Changing a minibinder at the surface of a DUF4783 protein

The target is a DUF4783 domain-containing protein from a Saprospiraceae bacterium, or possibly one domain of it: MRLPLIVVLSIFGLSAQTQGFSNFLDLMRKSDLNSMAEMMDQRMQYCFNDQIEIADKSVVIKALKAFLDRNVPKSIQPVHKGNSKGDDSSFTIATMESLNGRKYRIYLYGEAVHSKFLIKELRIDPL

The starting design is an 82-residue helical minibinder: NIRIIIAIAIIYEIFRRRRRRERRRLLRRLIRLVEEMAREGEEYAEEALEKLREAERGDSENLDNTLYDVLHMFRRELKRAA

Co-folded model of the target and the binder:
Amino acid sequence: MRLPLIVVLSIFGLSAQTQGFSNFLDLMRKSDLNSMAEMMDQRMQYCFNDQIEIADKSVVIKALKAFLDRNVPKSIQPVHKGNSKGDDSSFTIATMESLNGRKYRIYLYGEAVHSKFLIKELRIDPL
Amino acid sequence: NIRIIIAIAIIYEIFRRRRRRERRRLLRRLIRLVEEMAREGEEYAEEALEKLREAERGDSENLDNTLYDVLHMFRRELKRAA
């Protein structure tokens, strides 16, 4: 029965957007800043304070390094995601617990551009 | 487009607040703005309004998820208008 086999194989497929966020969060757990930078757009929106800023990814990576040095990840768990059918953009929400006991909400926004998933916004808020 | 920008700013302000009372006060402001947008016939605003009213009755975790869903709807609409 060829049709049931084809349907089963199709069901196990994962979207590139889901893999991209999962990969980025894995790199964040490891504090692998160089690999994270490869997934970022050249210019990003970021917010580790109360203000949203647009900057070159090198600025964002320096800020992220400072944050992760002060807040070594104990756990990062995705808790919510969204996109629309046919939409090139999506987001994910994760919660992070640091070894120092502090907890954070992480917001990631990204777009698939020419089959490459790029992170365009990163926001970290205390819980 | 200015109302969408204001709505997005209110959503980000809600995320900054830790106190439930402040968050719900800002949520009511957001709902009033989106009601005006929906009265002007904006279909995305009607969908967003329905989600926001449901979340107003829910807990904080449900509210945050809804706010991110609505934020995405508004960002998509801004992108289309540009």

The site is a set of target strands bearing Phe91, Ile93, Tyr107 and Tyr109, along with the charged Arg105, Glu111 and Glu121. Nearby lie His80 and a polar loop including Asn83 and Asp87. The binder lays its fourth helix across this surface, while Tyr12 of its first helix reaches target Ile52 and Glu121. All structures and binding effects here are computed by a model rather than measured. Each mutant is made from, and compared with, the best design so far, called the reference.

The first mutant, F15Y, adds a hydroxyl to a first-helix ring that only grazes target Arg123. It ranks worse, and the model cannot place it confidently. So marginal a contact does not explain the loss.

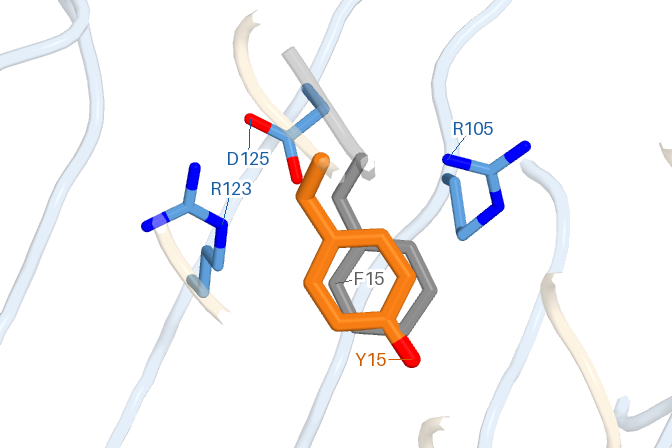
F15Y near target Arg105, Arg123 and Asp125, with the old side chain gray, the new one orange and target residues blue. Here and below, any dashes link polar atoms that lie close in one sampled model; the description keeps to bonds found in a majority of the models.

R18F and Y68E come together. The binder's loop residue Arg18 brushes target Pro126, while Tyr68, on the fourth helix, rests against Phe91, Ile93, Arg105 and Tyr107. The pair is predicted to destabilize the complex and yields no reliable pose. Putting a charge on a largely nonpolar patch is the likelier cause, though neither change is isolated.

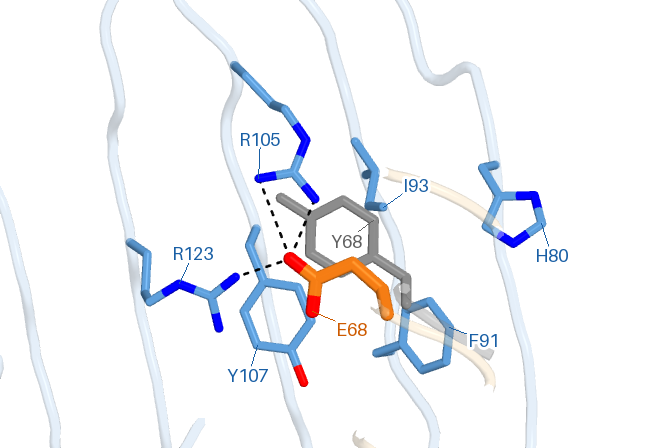
Y68E with target Phe91, Ile93, Arg105 and Tyr107.

Another mutant combines N65K and R75W on the fourth helix. Asn65 lies against target His80 and hydrogen-bonds to it through backbone. Arg75 hydrogen-bonds to target Tyr107, leans on Tyr109 and forms a salt bridge with Glu121. The mutant is inferior by the score, with an uncertain pose. Tryptophan cannot make that salt bridge, but the lysine may also contribute.

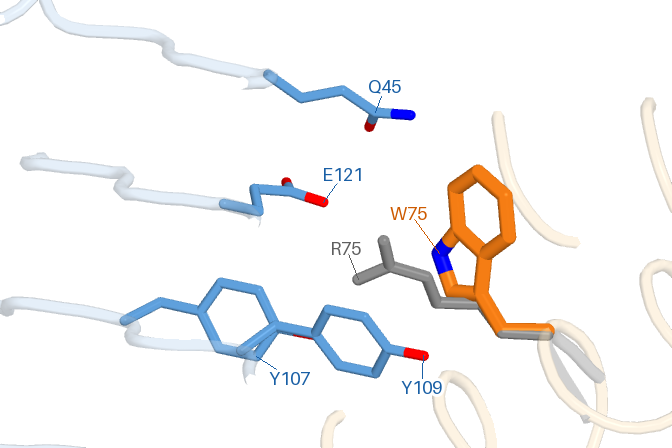
R75W, laid onto the earlier design's pose, with target Gln45, Tyr107, Tyr109 and Glu121.

R76L replaces a fourth-helix arginine that touches Ser84 in the target loop. The prediction is about level. Leucine meets both Ser84 and Asp87, suggesting that the positive charge is dispensable.

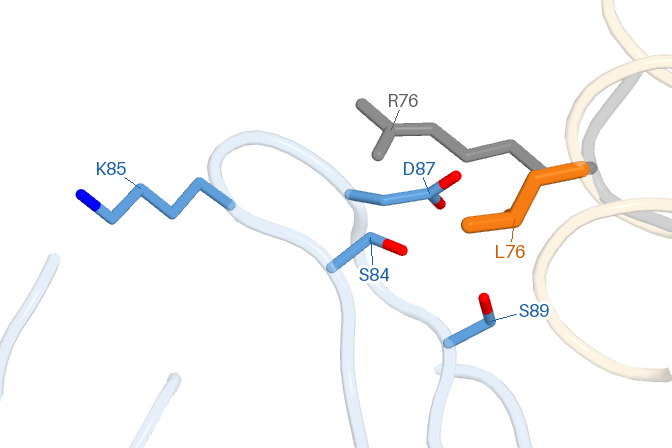
R76L with target Ser84 and Asp87.

N65F and R76Q revisit the binder's contacts with target His80 and Ser84. This mutant comes out ahead in the prediction and becomes the reference. Phe65 lies against target Val79 and His80, and Gln76 hydrogen-bonds to Asp87 and Ser89. Either the added nonpolar contact or the new polar bonds could be responsible.

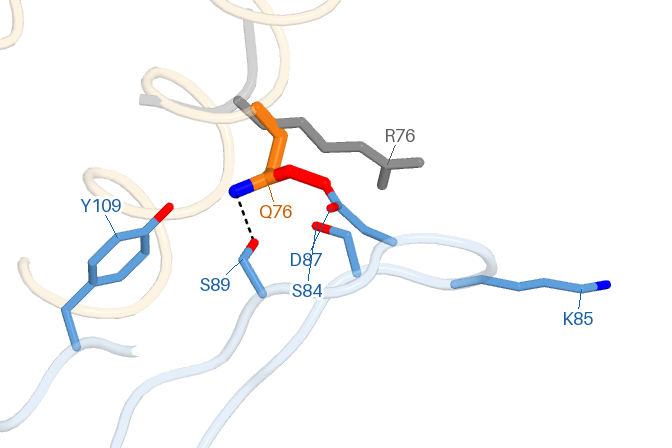
R76Q with target Ser84, Asp87 and Ser89.

In this reference, binder Phe15 sits against target Arg123. F15L makes it smaller and aliphatic. The mutant is predicted to bind better, and Leu15 is kept. Leucine itself just skims target Arg105, but binder Tyr12 now reaches Arg123, and binder Arg16 trades a hydrogen bond to the backbone of Asp50 for side-chain contact and a salt bridge. Less bulk may let the first helix settle, which would also fit the result with tyrosine.

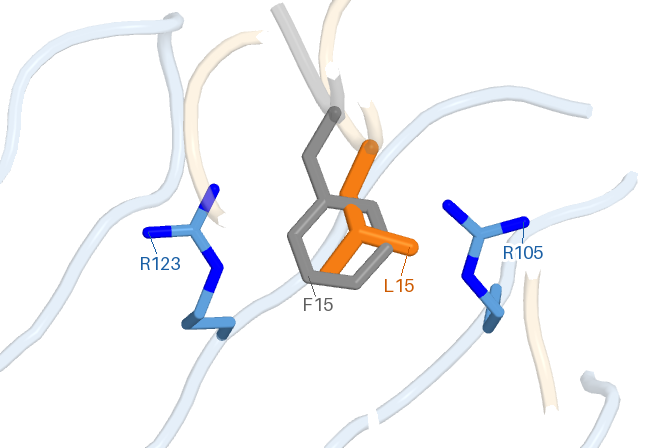
F15L with target Arg105 and Arg123.

R75Y puts a phenol in place of the arginine that engages target Tyr107, Tyr109 and Glu121. It ranks far worse. The tyrosine hydrogen-bonds to Gln45 and Glu121, but the salt bridge and both tyrosine contacts disappear, as does a bond from binder Gln76 to Ser84. Neutral hydrogen bonds are apparently a poor substitute here.

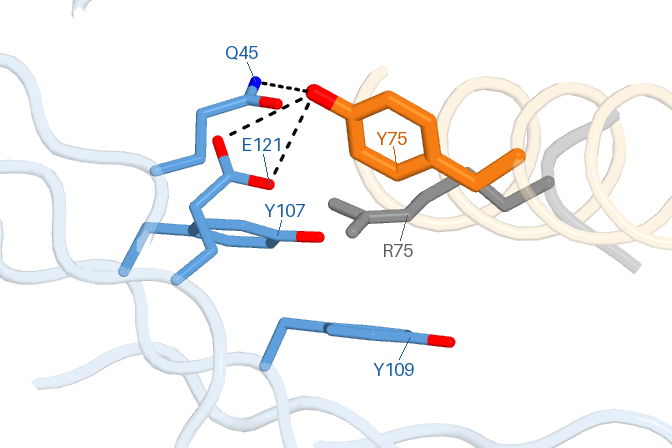
R75Y with target Gln45, Tyr107, Tyr109 and Glu121.

Binder His72, one helical turn away, nestles among target Asn83, Ser89, Ser90, Phe91 and Tyr109. H72T falls far behind in the prediction, and no dependable pose emerges. A short, branched side chain probably cannot fill the space that the flat ring occupies.

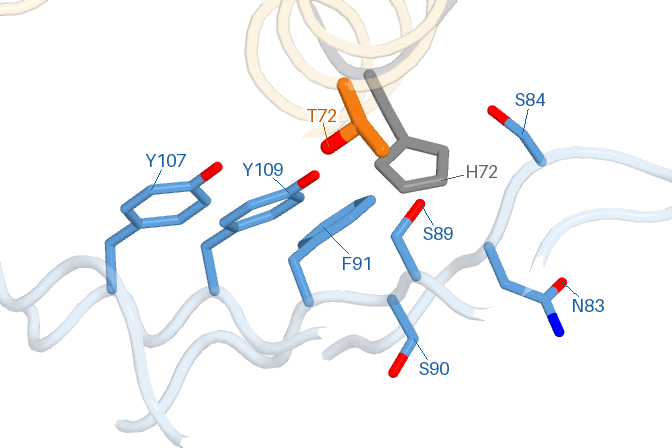
H72T with target Asn83, Ser89, Ser90, Phe91 and Tyr109.

R18E reverses the charge of the binder loop residue that grazes target Pro126. The score is essentially unchanged. Glutamate makes no lasting contact, so this peripheral position seems to contribute little.

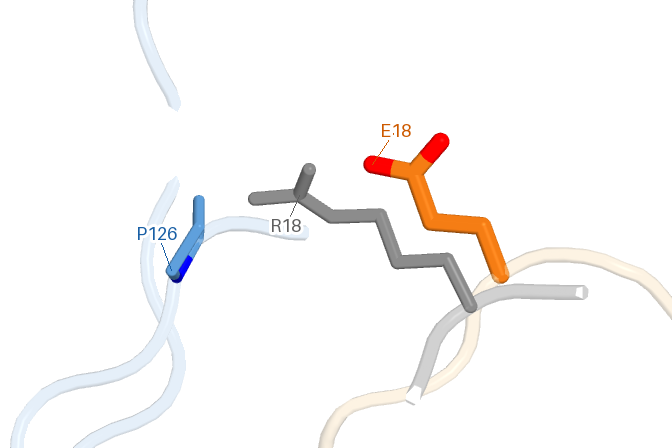
R18E with target Pro126.

F65Y and D69V alter the ring lying on target Val79 and His80 and, one turn along, an aspartate hydrogen-bonded to His80. The mutant is predicted to bind much worse. Tyr65 contacts Ile93 instead, Val69 scarcely reaches Phe91, and binder His72 and Gln76 lose their links to Asn83 and Ser84, respectively. Letting go of His80 plausibly shifts the helix, but the blame cannot be divided.

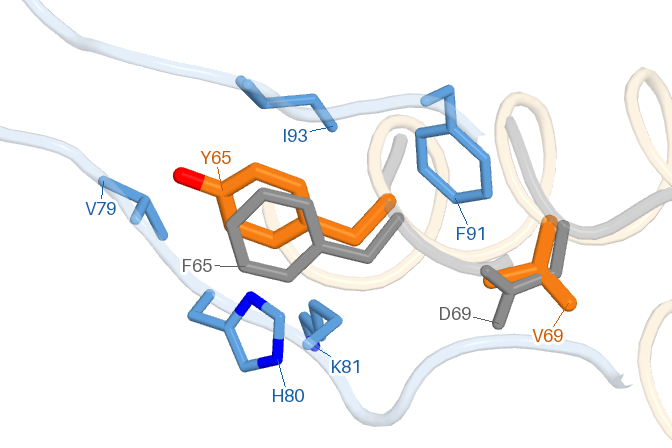
F65Y and D69V with target Val79, His80, Phe91 and Ile93.

H72A removes the ring that sits between the target's loop and Phe91. This mutant ranks worse. Alanine still touches Phe91 and makes a backbone hydrogen bond with Ser84, but the other contacts vanish. Both small replacements point to a need for the ring, although size alone cannot explain why threonine costs more.

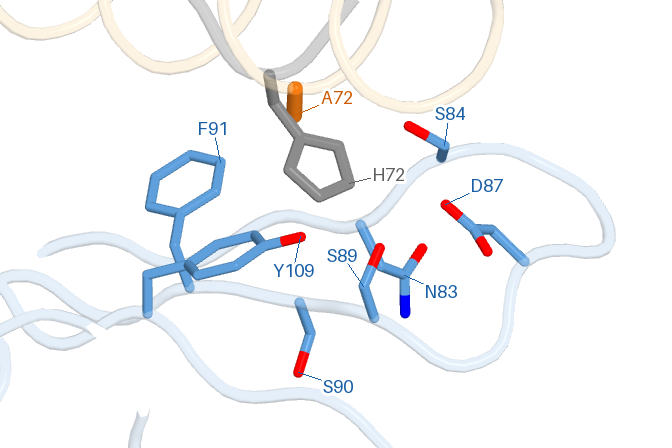
H72A with target Asn83, Ser84, Ser89 and Phe91.

Y68N shrinks the side chain covering target Phe91, Ile93, Arg105 and Tyr107, while Q76H replaces a glutamine bonded to Ser84. The pair is far inferior by the score, and its placement is uncertain. Since position 76 has accepted quite different residues, suspicion falls mainly on the lost tyrosine.

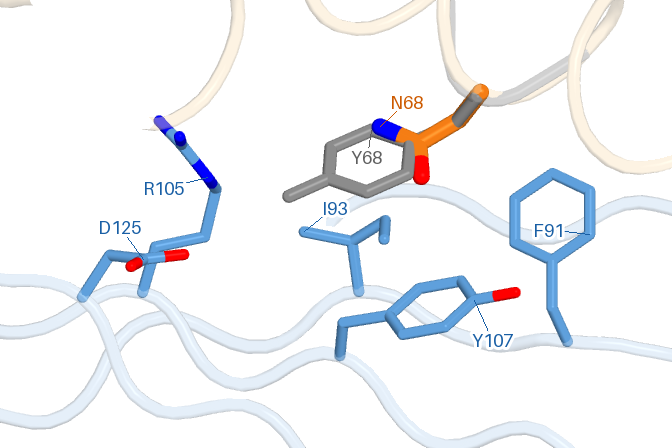
Y68N, laid onto the earlier design's pose, with target Phe91, Ile93, Arg105 and Tyr107.

Q76N shortens that Ser84-bonded glutamine by one carbon. It ranks about the same. Asparagine hydrogen-bonds to target Ser84, Asp87 and Ser89, so the loop seems to offer partners for either length.

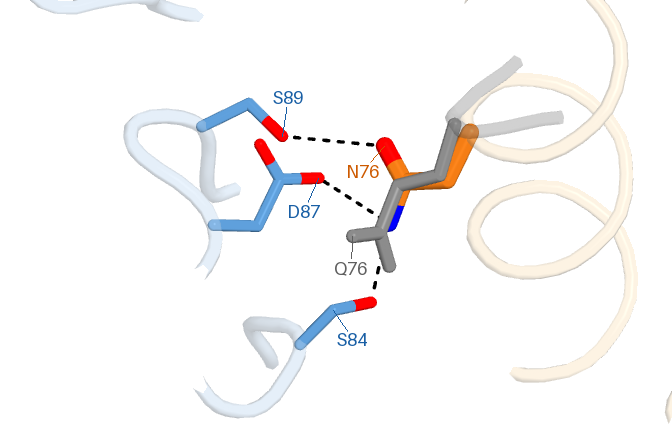
Q76N with target Ser84, Asp87 and Ser89.

R18M puts an uncharged chain at the binder's glancing contact with target Pro126. The prediction hardly moves. Methionine touches the proline just as lightly, consistent with a position indifferent to charge.

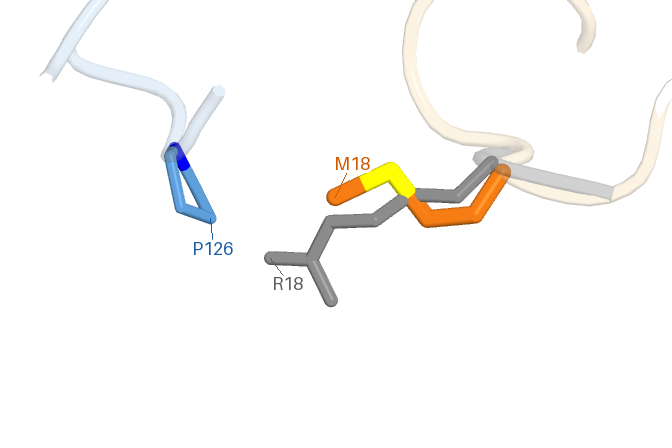
R18M with target Pro126.

Q76R restores the original arginine in place of the glutamine at target Ser84. The mutant ties roughly with the reference. Arginine keeps the Ser84 bond and adds a salt bridge to Asp87, while binder His72 loses touch with Tyr109. Because this reversal costs so little, the earlier gain from N65F with R76Q probably came mostly from Phe65.

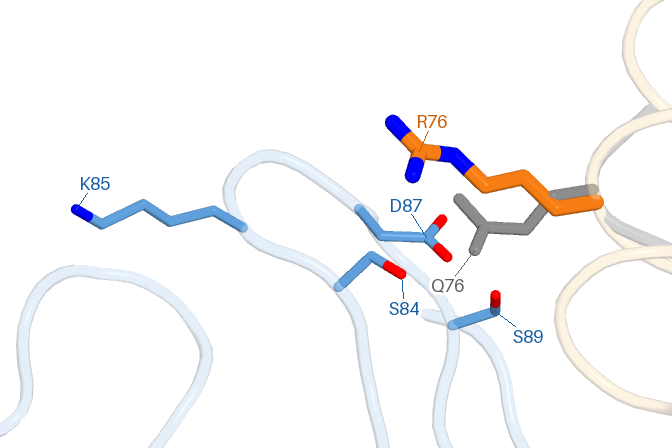
Q76R with target Ser84 and Asp87.

R75I substitutes a branched hydrocarbon for the arginine spanning target Tyr107, Tyr109 and Glu121. It is predicted to destabilize the complex. Isoleucine only brushes the tyrosines and offers Glu121 nothing, and binder Gln76 loses its Ser84 bond. Both reach and charge appear to matter.

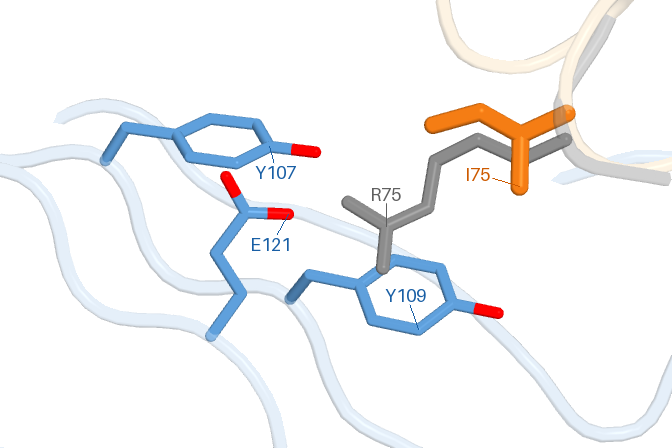
R75I with target Tyr107, Tyr109 and Glu121.

D64T, early in the fourth helix, replaces an aspartate that forms a salt bridge with target Arg105. The mutant is far superior by the score and becomes the reference. Threonine rests against Arg105, binder Phe65 extends to Ile93, and Tyr12 gains a hydrogen bond to Gln45, while the Tyr68 contact with Arg105 and the Gln76 bond to Ser84 are lost. The salt bridge may have repaid little of the cost of drawing a carboxylate out of water, and a neutral residue may let the helix seat better.

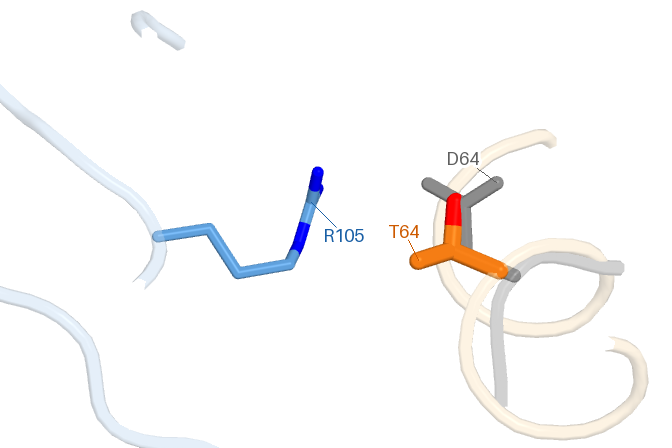
D64T with target Arg105.

R16K changes a first-helix residue lying against target Asp50, and R75Q changes the partner of Tyr107, Tyr109 and Glu121. Together they rank far worse. Lys16 keeps its contact and bonds to the Asp50 backbone, whereas Gln75 barely reaches the arginine's partners. Binder Arg18, Gln76 and Lys79 also lose polar links to Pro126, Asp87 and Asp88, respectively. The single changes at 75 make R75Q the likelier cause, though R16K is never tested alone.

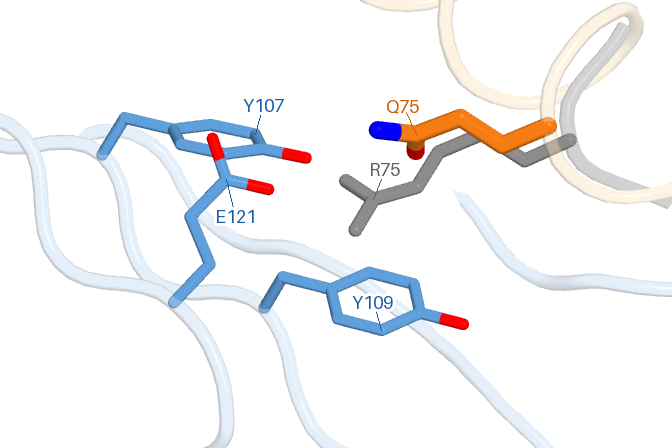
R75Q with target Tyr107, Tyr109 and Glu121.

The best design carries F15L, D64T, N65F and R76Q. It is predicted to bind far better than the start, with a confidently modelled interface: NIRIIIAIAIIYEILRRRRRRERRRLLRRLIRLVEEMAREGEEYAEEALEKLREAERGDSENLTFTLYDVLHMFRQELKRAA

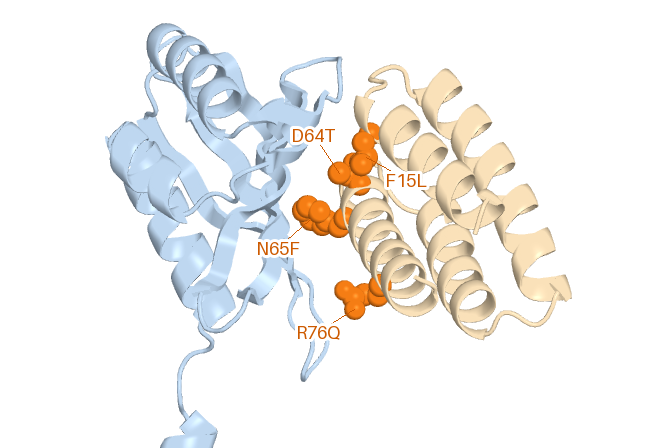
The whole final complex, with the target pale blue, the binder pale orange and side chains that differ from the start as orange spheres.

The predictions favor a helix that lays rings along the target's strands: Phe65 on Val79, His80 and Ile93, Tyr68 on Phe91, Ile93 and Tyr107, and His72 between Phe91 and the loop. Binder Arg75 supplies the long, positive side chain that suits Tyr107, Tyr109 and Glu121, and Asp69 hydrogen-bonds to His80. The evidence for Tyr68 and Asp69 comes only from paired changes. Binder Tyr12 and Lys79 add polar contacts, but their importance is untested.

The model also prefers neutral threonine to aspartate at binder position 64, despite the neighboring target Arg105, and leucine to an aromatic ring at 15. Positions 18 and 76 tolerate varied side chains. What it disfavors is a small residue at 72, an uncharged one at 75 and, less certainly, a short polar residue at 68 or the loss of contact with target His80.